# Nanobody mutations against a Tox-MPTase4 domain-containing protein

The target is a Tox-MPTase4 domain-containing protein from Flavobacteriaceae.

Target sequence, possibly a single domain: MIKNSTELIAFHEMSHVKHFEEVGEVVYKNLKDLDKEMYVWKQILNNRSKWTKVELNDALKSINRLRVKKYDLEPIKIK

Starting nanobody, numbered sequentially along the chain: QVQLQESGGGLVQAGGSLRLSCAVSGISVSKVSVYWYRQAPGKQRELVAIINILGETVYADSAKGRFTISRDNTKNTVYLQMDNLKPEDTAVYYCNAQGPIADYWGQGTQVTVSS

The predicted pose of the binder on its target:
């Protein structure tokens, strides 16, 4: 079973808010879920010192599920 | 080493056109989303247009109908075609490539639109 931390979940949601603030409402509303979740993934990765290896791996699996299953893209690999 | 280099800026009269280029090296442009931003003196940087890894485009209201973002995978380059330019389009234009691991920025290219 993969564990998620409350802090990681909160950071995920705040990253969406940060993205909205950065690009504005009109652009944000026209972005696909892939674009929004990729932004959040990058925020998580850029702050990787805050996360355990399990938490970072959970975030990686989440973005790769979206990339592979919905969009037929290659999975992201780290290390 | 991934690098972005903008070009195509310059001085143009109102109503004119410019085509900006963002040449990408070190990573395939098909693997990144590319954002064009602009920043005028004394103002906050604002988003202009996006082309994502799926080739889909999104435009800010200020750009819609006048600007076109496009991608040429053969030349590994993203373009911003700017038509019917206005003095308020005067700014430094930056490309930003958002890859799966890292983000990359160009140095910017100045666009000046005179009346």
């Amino acid at each position: 079973m993969i564990k998620n931390s409350t802090e990681l979940i909160a950071f995920h949601e705040m990253s969406h808010v940060k993205h909205f603030e950065e690009v504005g409402e009109v652009v944000y509303k026209n972005l696909k879920d892939l674009d929004k979740e990729m932004y959040v993934w990058k925020q998580i990765l850029n702050n990787r010192s805050k996360w355990t290896k399990v938490e970072l791996n959970d975030a990686l699996k989440s973005i790769n599920r979206l990339r592979v299953k919905k969009y037929d893209l290659e999975p992201i690999k780290i290390k | 080493q991934v690098q972005l280099q903008e070009s195509g800026g310059g001085l143009v009269q109102a109503g004119g056109s410019l085509r900006l280029s963002c040449a990408v090296s070190g990573i395939s442009v098909s693997k990144v989303s590319v954002y064009w931003y602009r920043q005028a003196p004394g103002k906050q940087r604002e988003l202009v247009a996006i082309i994502n890894i799926l080739g889909e485009t999104v435009y800010a209201d200020s750009a819609k109908g006048r600007f076109t973002i496009s991608r040429d995978n053969t030349k590994n380059t993203v373009y911003l075609q700017m038509d019917n330019l206005k003095p308020e389009d005067t700014a430094v234009y930056y490309c930003n490539a958002q890859g799966p691991i890292a983000d990359y920025w160009g140095q910017g290219t100045q666009v000046t639109v005179s009346s």

All structures and changes in binding described here are predictions, not measurements.

## Trial 1: glycine in place of Val58, glutamine in place of Asp103

With these two binder mutations, predicted affinity falls sharply. In the starting design, Val58 in CDR2 rests against target Val27 and Asn30, and Asp103 in CDR3 forms a salt bridge with target Lys42. Glycine removes the packing side chain and glutamine the charge, but the variant cannot be placed reliably, and either loss could be responsible. The starting nanobody remains the working design.

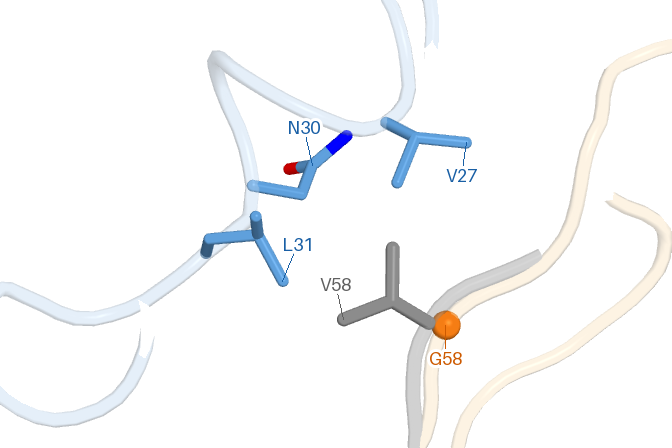
Glycine in place of Val58, laid onto the earlier pose, with the old side chain gray, the new residue orange and target Val27, Asn30 and Leu31 blue. Each close-up shows one of several predicted models, with close polar atoms joined by dashes; the text goes by what most predictions agree on, which may be fewer bonds.

## Trial 2: phenylalanine in place of Ile101

Predicted affinity is lower with this CDR3 mutation, which is dropped. Isoleucine touches target Leu45, while the larger ring also reaches target Ile76 and Lys77. The binder gains hydrogen bonds elsewhere, although its Gly99 loses one to target Lys42. These contacts do not readily explain the decline.

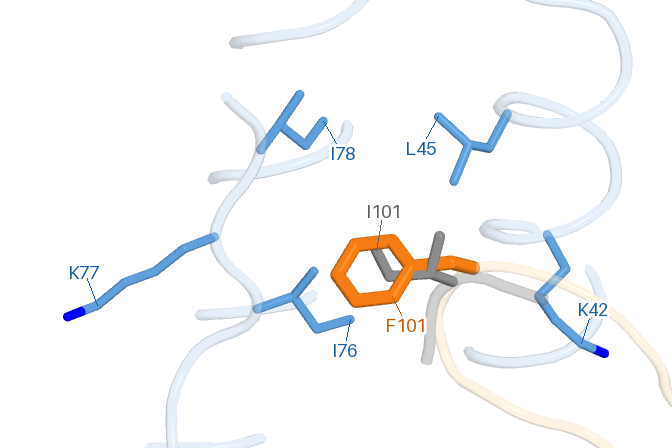
Phenylalanine in place of Ile101, with target Leu45, Ile76 and Lys77.

## Trial 3: leucine in place of Asn52

This CDR2 mutation makes the nanobody far less likely to bind, by the model, and is discarded. Asparagine donates a hydrogen bond to target Asp35, whereas the leucine variant has no dependable bound structure. A bulky, nonpolar side chain probably fits poorly beside that carboxylate.

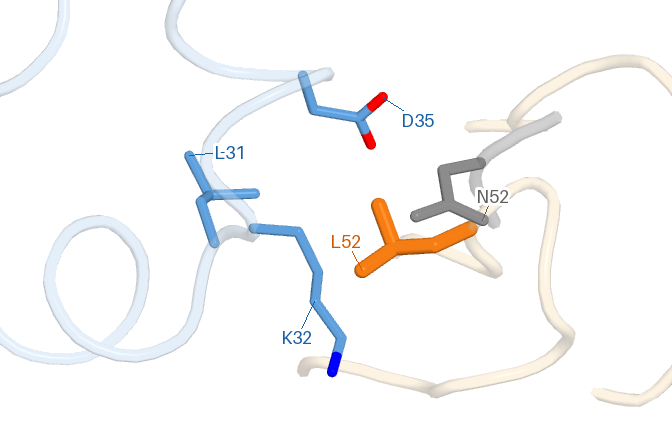
Leucine in place of Asn52, with target Leu31, Lys32 and Asp35.

## Trial 4: leucine in place of Ile53, aspartate in place of Glu56

Predicted affinity rises, and both CDR2 mutations enter the working design. Leucine keeps isoleucine's contact with target Leu73 but gives up target Leu34. The shorter aspartate preserves the salt bridge to target Lys32 while, in this structure, avoiding the like charge of target Asp35. Binder Leu54 also settles against that lysine. Reduced repulsion may contribute, though neither mutation is tested alone.

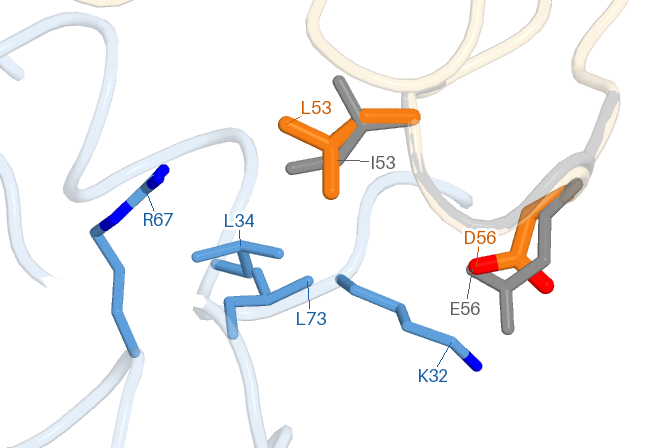
Leucine in place of Ile53 and aspartate in place of Glu56, with target Lys32, Leu34 and Leu73.

## Trial 5: glycine in place of Asn52

Predicted affinity is higher, so the glycine is carried forward. The hydrogen bond from binder position 52 to target Asp35 disappears, as do binder Leu53's contact with target Leu73 and binder Asp56's salt bridge. In exchange, binder Tyr35 hydrogen-bonds to target His19 and leans on target Val23, and binder Ile50 meets target Val27. Removing the side chain may let the nanobody sit closer to the target, which would also fit leucine's poor result here.

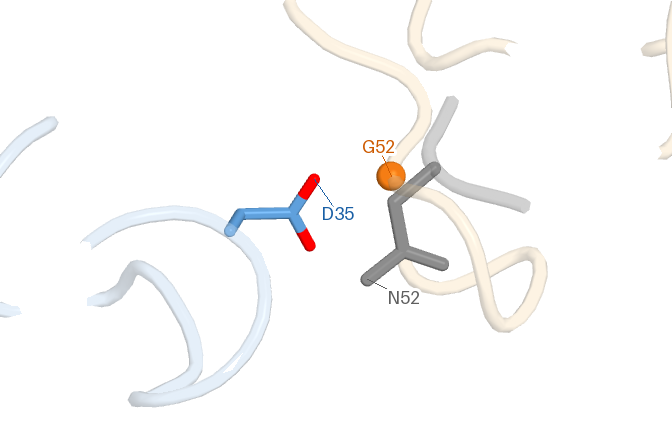
Glycine in place of Asn52, with target Asp35.

## Trial 6: leucine in place of Ile50

This conservative mutation lowers predicted affinity and is not kept. Isoleucine spans target Val27 and Leu31, but leucine reaches only the latter. Binder Tyr35 loses its new contacts, and binder Leu53 loses a backbone hydrogen bond to target Asp35. Side-chain shape seems to matter here, since hydrophobicity hardly changes.

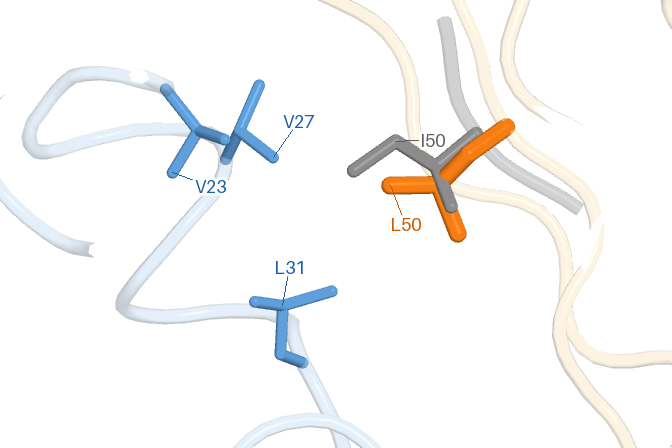
Leucine in place of Ile50, with target Val23, Val27 and Leu31.

## Trial 7: phenylalanine in place of Leu54, proline in place of Tyr59

Predicted affinity falls steeply, and the working design stands. Phenylalanine stays against target Lys32 and Tyr71 but trades target Leu34 for Leu73. Binder position 59 only grazes the target before and after, though proline could distort its strand. Either mutation might explain why binder Tyr35 and Ile50 lose the contacts gained in trial 5.

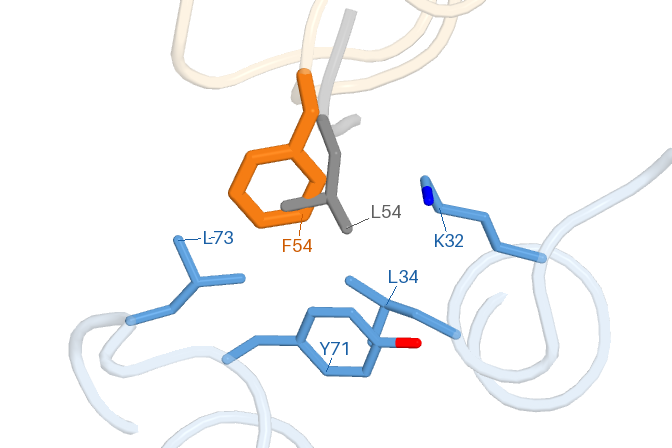
Phenylalanine in place of Leu54, with target Lys32, Leu34, Tyr71 and Leu73.

## Trial 8: glutamate in place of Gly99

Predicted affinity is much lower, so glycine stays. Glutamate retains the backbone hydrogen bond to target Lys42 without forming a salt bridge. Binder Pro100 picks up target Met38, but binder Tyr35 and Ile50 again lose their trial 5 gains. A side chain here may reshape CDR3 and shift how the nanobody sits.

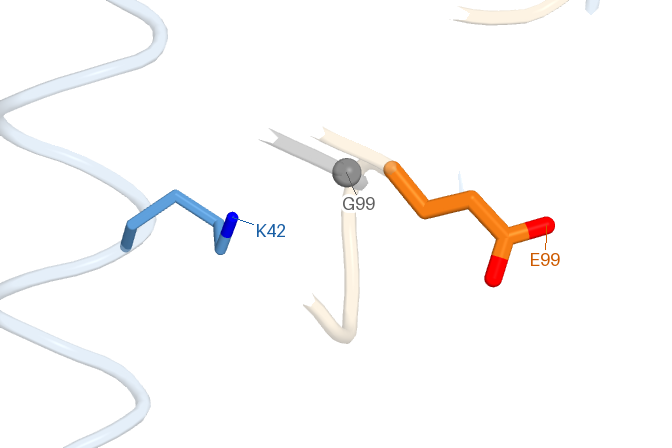
Glutamate in place of Gly99, with target Lys42.

## Trial 9: leucine in place of Gly99, glutamine in place of Asp103

By the model, this variant is less likely to bind, and it is set aside. Leucine keeps the backbone hydrogen bond to target Lys42, and binder Gln98 gains contact with that lysine. Neutral Gln103, however, gives up the binder's salt bridge there and finds no lasting partner. The missing charge is a plausible cost, as is the loss of glycine.

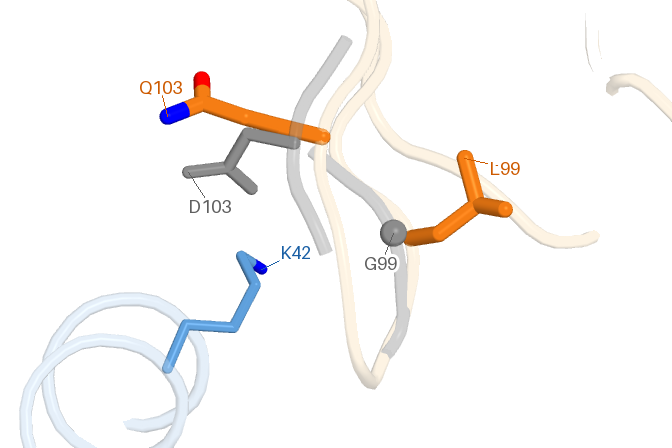
Leucine in place of Gly99 and glutamine in place of Asp103, with target Lys42.

## Trial 10: proline in place of Gly52, glutamate in place of Pro100

Predicted affinity falls a long way, and neither mutation is kept. Glutamate preserves the contacts with target Trp41 and Ile76 and adds a salt bridge to target Arg67, while binder Arg45 pairs with target Glu22. Binder position 52 still scarcely meets target Asp35. Yet binder Tyr35 loses its contacts and binder Leu53 leaves target Leu34, suggesting that new charge pairs do not offset a disturbed fit.

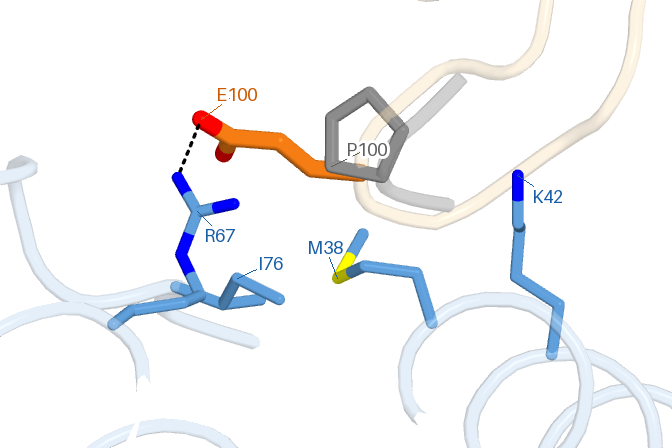
Glutamate in place of Pro100, with target Met38, Arg67 and Ile76.

## Trial 11: valine in place of Ser33, threonine in place of Ile50

The pair has lower predicted affinity and is dropped. Valine in CDR1, like serine, only brushes target Asp35. The smaller, polar threonine largely surrenders isoleucine's packing against target Val27 and Leu31. That loss may outweigh the return of binder Asp56's salt bridge, although valine's share is unknown.

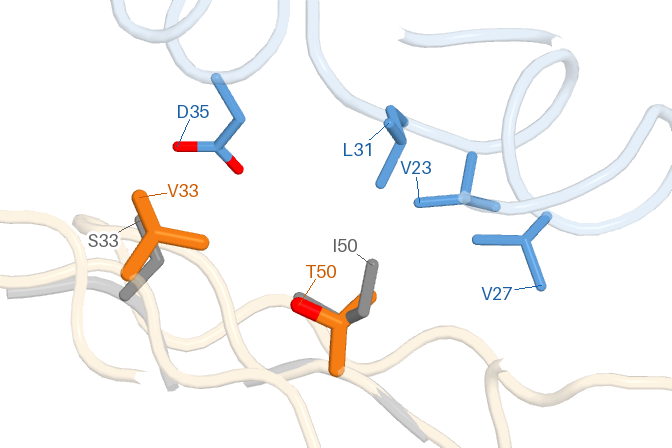
Valine in place of Ser33 and threonine in place of Ile50, with target Val27, Leu31 and Asp35.

## Trial 12: leucine in place of Gln98, glutamate in place of Asp103

Predicted affinity rises, and the working design takes both CDR3 mutations. Leucine lies against target Tyr39 and Lys42, which glutamine hardly reached. Glutamate keeps the salt bridge to that lysine, packs along it and adds a hydrogen bond to target Asn46. Binder Gly99 loses its backbone hydrogen bond, and binder Ile101 eases off target Leu45. Both mutations plausibly suit a lysine, one covering its hydrocarbon stem and the other pairing with its charged tip, but their effects cannot be separated.

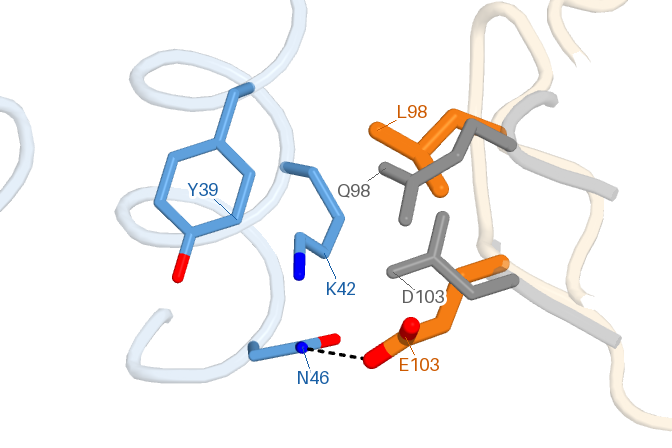
Leucine in place of Gln98 and glutamate in place of Asp103, with target Tyr39, Lys42 and Asn46.

## Trial 13: glutamate in place of Ile101

Predicted affinity is essentially unchanged, and isoleucine is retained. Both side chains make only glancing contact around target Leu45 and Lys77. The position now appears peripheral enough to tolerate a charge without profiting from it.

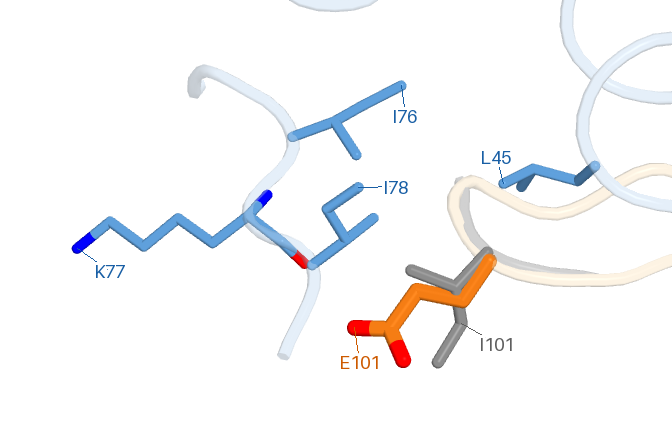
Glutamate in place of Ile101, with target Leu45, Ile76, Lys77 and Ile78.

## Trial 14: histidine in place of Leu53, proline in place of Gly99

The model makes this variant much less likely to bind, so it is discarded. Histidine reproduces leucine's current contacts with target Leu34, Asp35 and Met38. Proline and binder Ala102 gain backbone hydrogen bonds to target Lys42, but binder Leu98 and Glu103 lose their packing. A stiffened CDR3 could be responsible, as could polar histidine on a nonpolar patch.

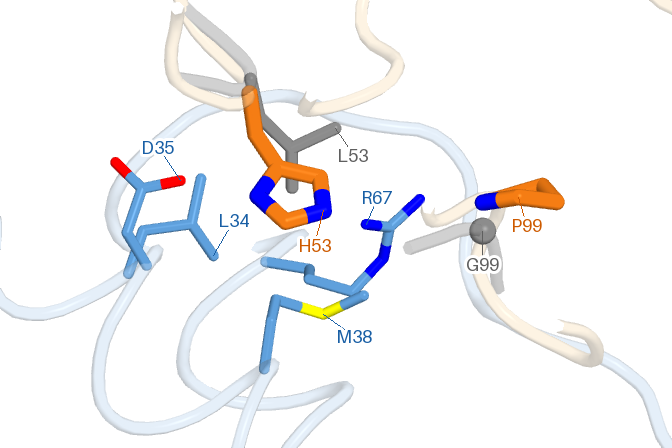
Histidine in place of Leu53 and proline in place of Gly99, with target Leu34, Asp35 and Met38.

## Trial 15: prolines in place of Asp56 and Gly99

Predicted affinity is far lower, and neither proline is adopted. Binder Pro56 still touches target Lys32 and removes a like charge that had returned to the vicinity of target Asp35, but binder Leu54 loses that lysine. In CDR3, the same backbone bonds to target Lys42 appear, while binder Glu103 loses its packing and salt bridge. The repeated pattern casts suspicion on Pro99 without isolating it.

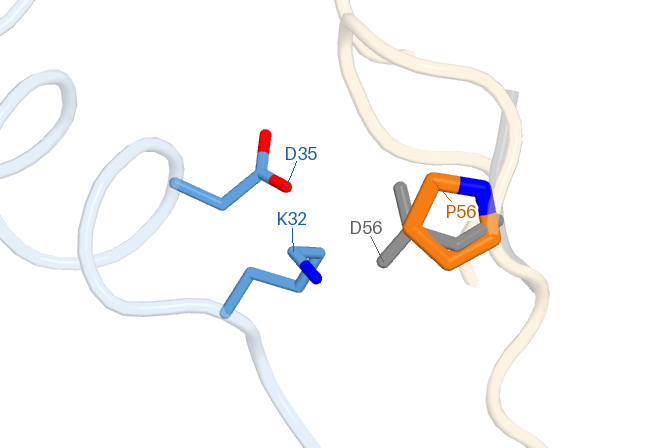
Proline in place of Asp56, with target Lys32 and Asp35.

## Trial 16: proline in place of Ser33, phenylalanine in place of Leu98

A large fall in predicted affinity leaves the working design as it is. Phenylalanine meets target Tyr39 and Lys42 as leucine does, and proline remains at the fringe of target Asp35. Only binder Tyr35's packing against target Val23 disappears, which seems too little to explain the fall.

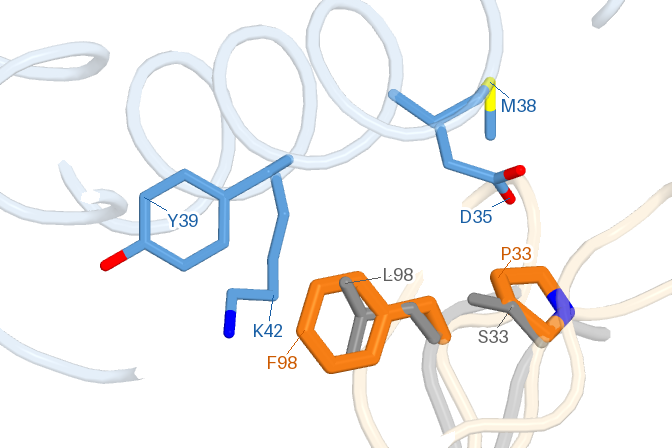
Proline in place of Ser33 and phenylalanine in place of Leu98, with target Asp35, Tyr39 and Lys42.

## Trial 17: isoleucine in place of Asp56, arginine in place of Pro100

Predicted affinity falls, and both mutations are dropped. Isoleucine still touches target Lys32 and avoids repelling target Asp35, but cannot complement the lysine's charge. Arginine keeps proline's contacts while lying against the similarly charged target Arg67, and binder Glu103 loses its hydrogen bond to target Asn46. Poorer charge matching at either site may contribute.

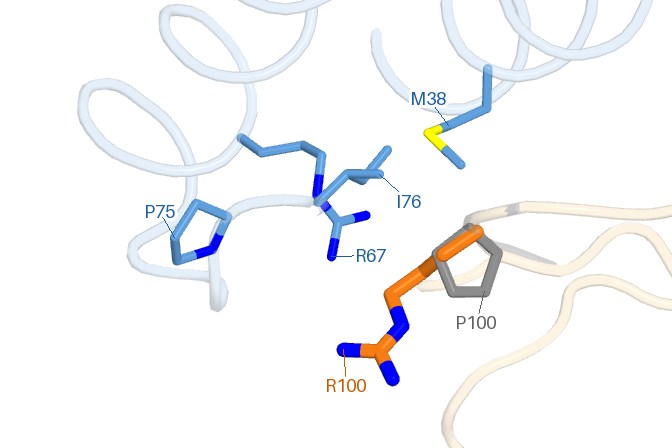
Arginine in place of Pro100, with target Met38, Arg67 and Ile76.

## Trial 18: asparagine in place of Ser33

This mutation alone lowers predicted affinity greatly, so serine stays. Asparagine skims target Met38 as well as Asp35, and binder Glu103 again loses its bond to target Asn46. Space may be limited here, but the contacts do not account for so large an effect.

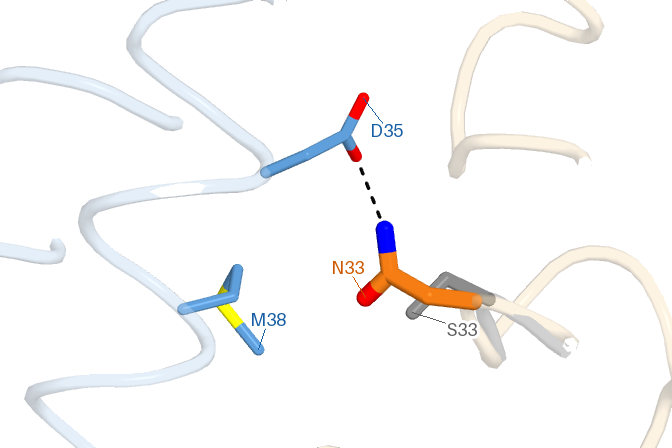
Asparagine in place of Ser33, with target Asp35 and Met38.

## Trial 19: isoleucine in place of Ser33, glutamine in place of Pro100

The nanobody is less likely to bind, by the model, and neither mutation is kept. Isoleucine presses on target Asp35 and Met38, where serine makes little contact, and glutamine retains proline's contacts. Binder Asp56 regains its salt bridge and clears target Asp35, but binder Glu103 loses target Asn46. Covering a carboxylate with hydrocarbon, or giving up proline's rigidity, could be the cost.

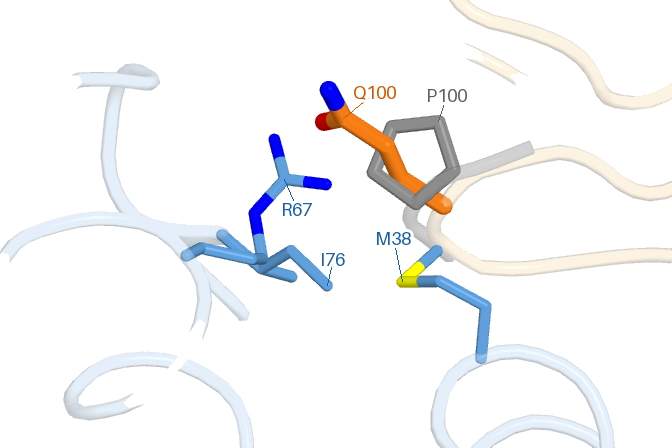
Glutamine in place of Pro100, with target Met38, Arg67 and Ile76.

## The design with Gly52, Leu53, Asp56, Leu98 and Glu103

The best design overall combines the mutations of trials 4, 5 and 12. Its predicted affinity is far higher than the starting nanobody's, and its interface is modelled with confidence.

Final sequence: QVQLQESGGGLVQAGGSLRLSCAVSGISVSKVSVYWYRQAPGKQRELVAIIGLLGDTVYADSAKGRFTISRDNTKNTVYLQMDNLKPEDTAVYYCNALGPIAEYWGQGTQVTVSS

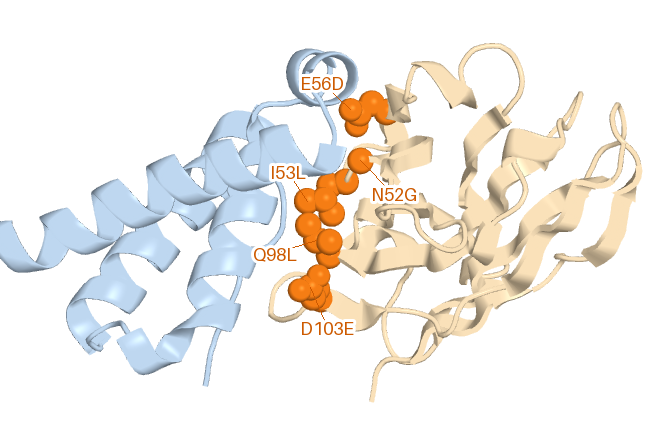
The whole final complex, with the target pale blue, the binder pale orange and side chains that differ from the start as orange spheres.

## What this target wants from a binder

The predictions favor aliphatic side chains on the target's nonpolar patches. Binder Leu47, Ile50 and Val58 together cover target Val23, Val27 and Leu31, with isoleucine preferred over leucine at position 50. Binder Leu53 and Leu54 cover target Leu34, Met38 and Tyr71. Binder Tyr35 adds a hydrogen bond to target His19, and loss of its contacts often accompanies lower predicted affinity.

Around target Lys42, the favored arrangement is leucine at binder position 98 with glutamate at 103, which also reaches target Asn46. Binder Pro100 supplies a backbone hydrogen bond to target Trp41 and packing against target Ile76, while the short acid at binder position 56 lies against target Lys32.

The predictions also favor keeping the binder small at Gly52, Gly99 and Ser33. They argue against new prolines and against swapping aliphatic residues for aromatic rings, although most of that evidence comes from paired mutations. An added salt bridge or hydrogen bond is not favored when the surrounding packing is lost with it.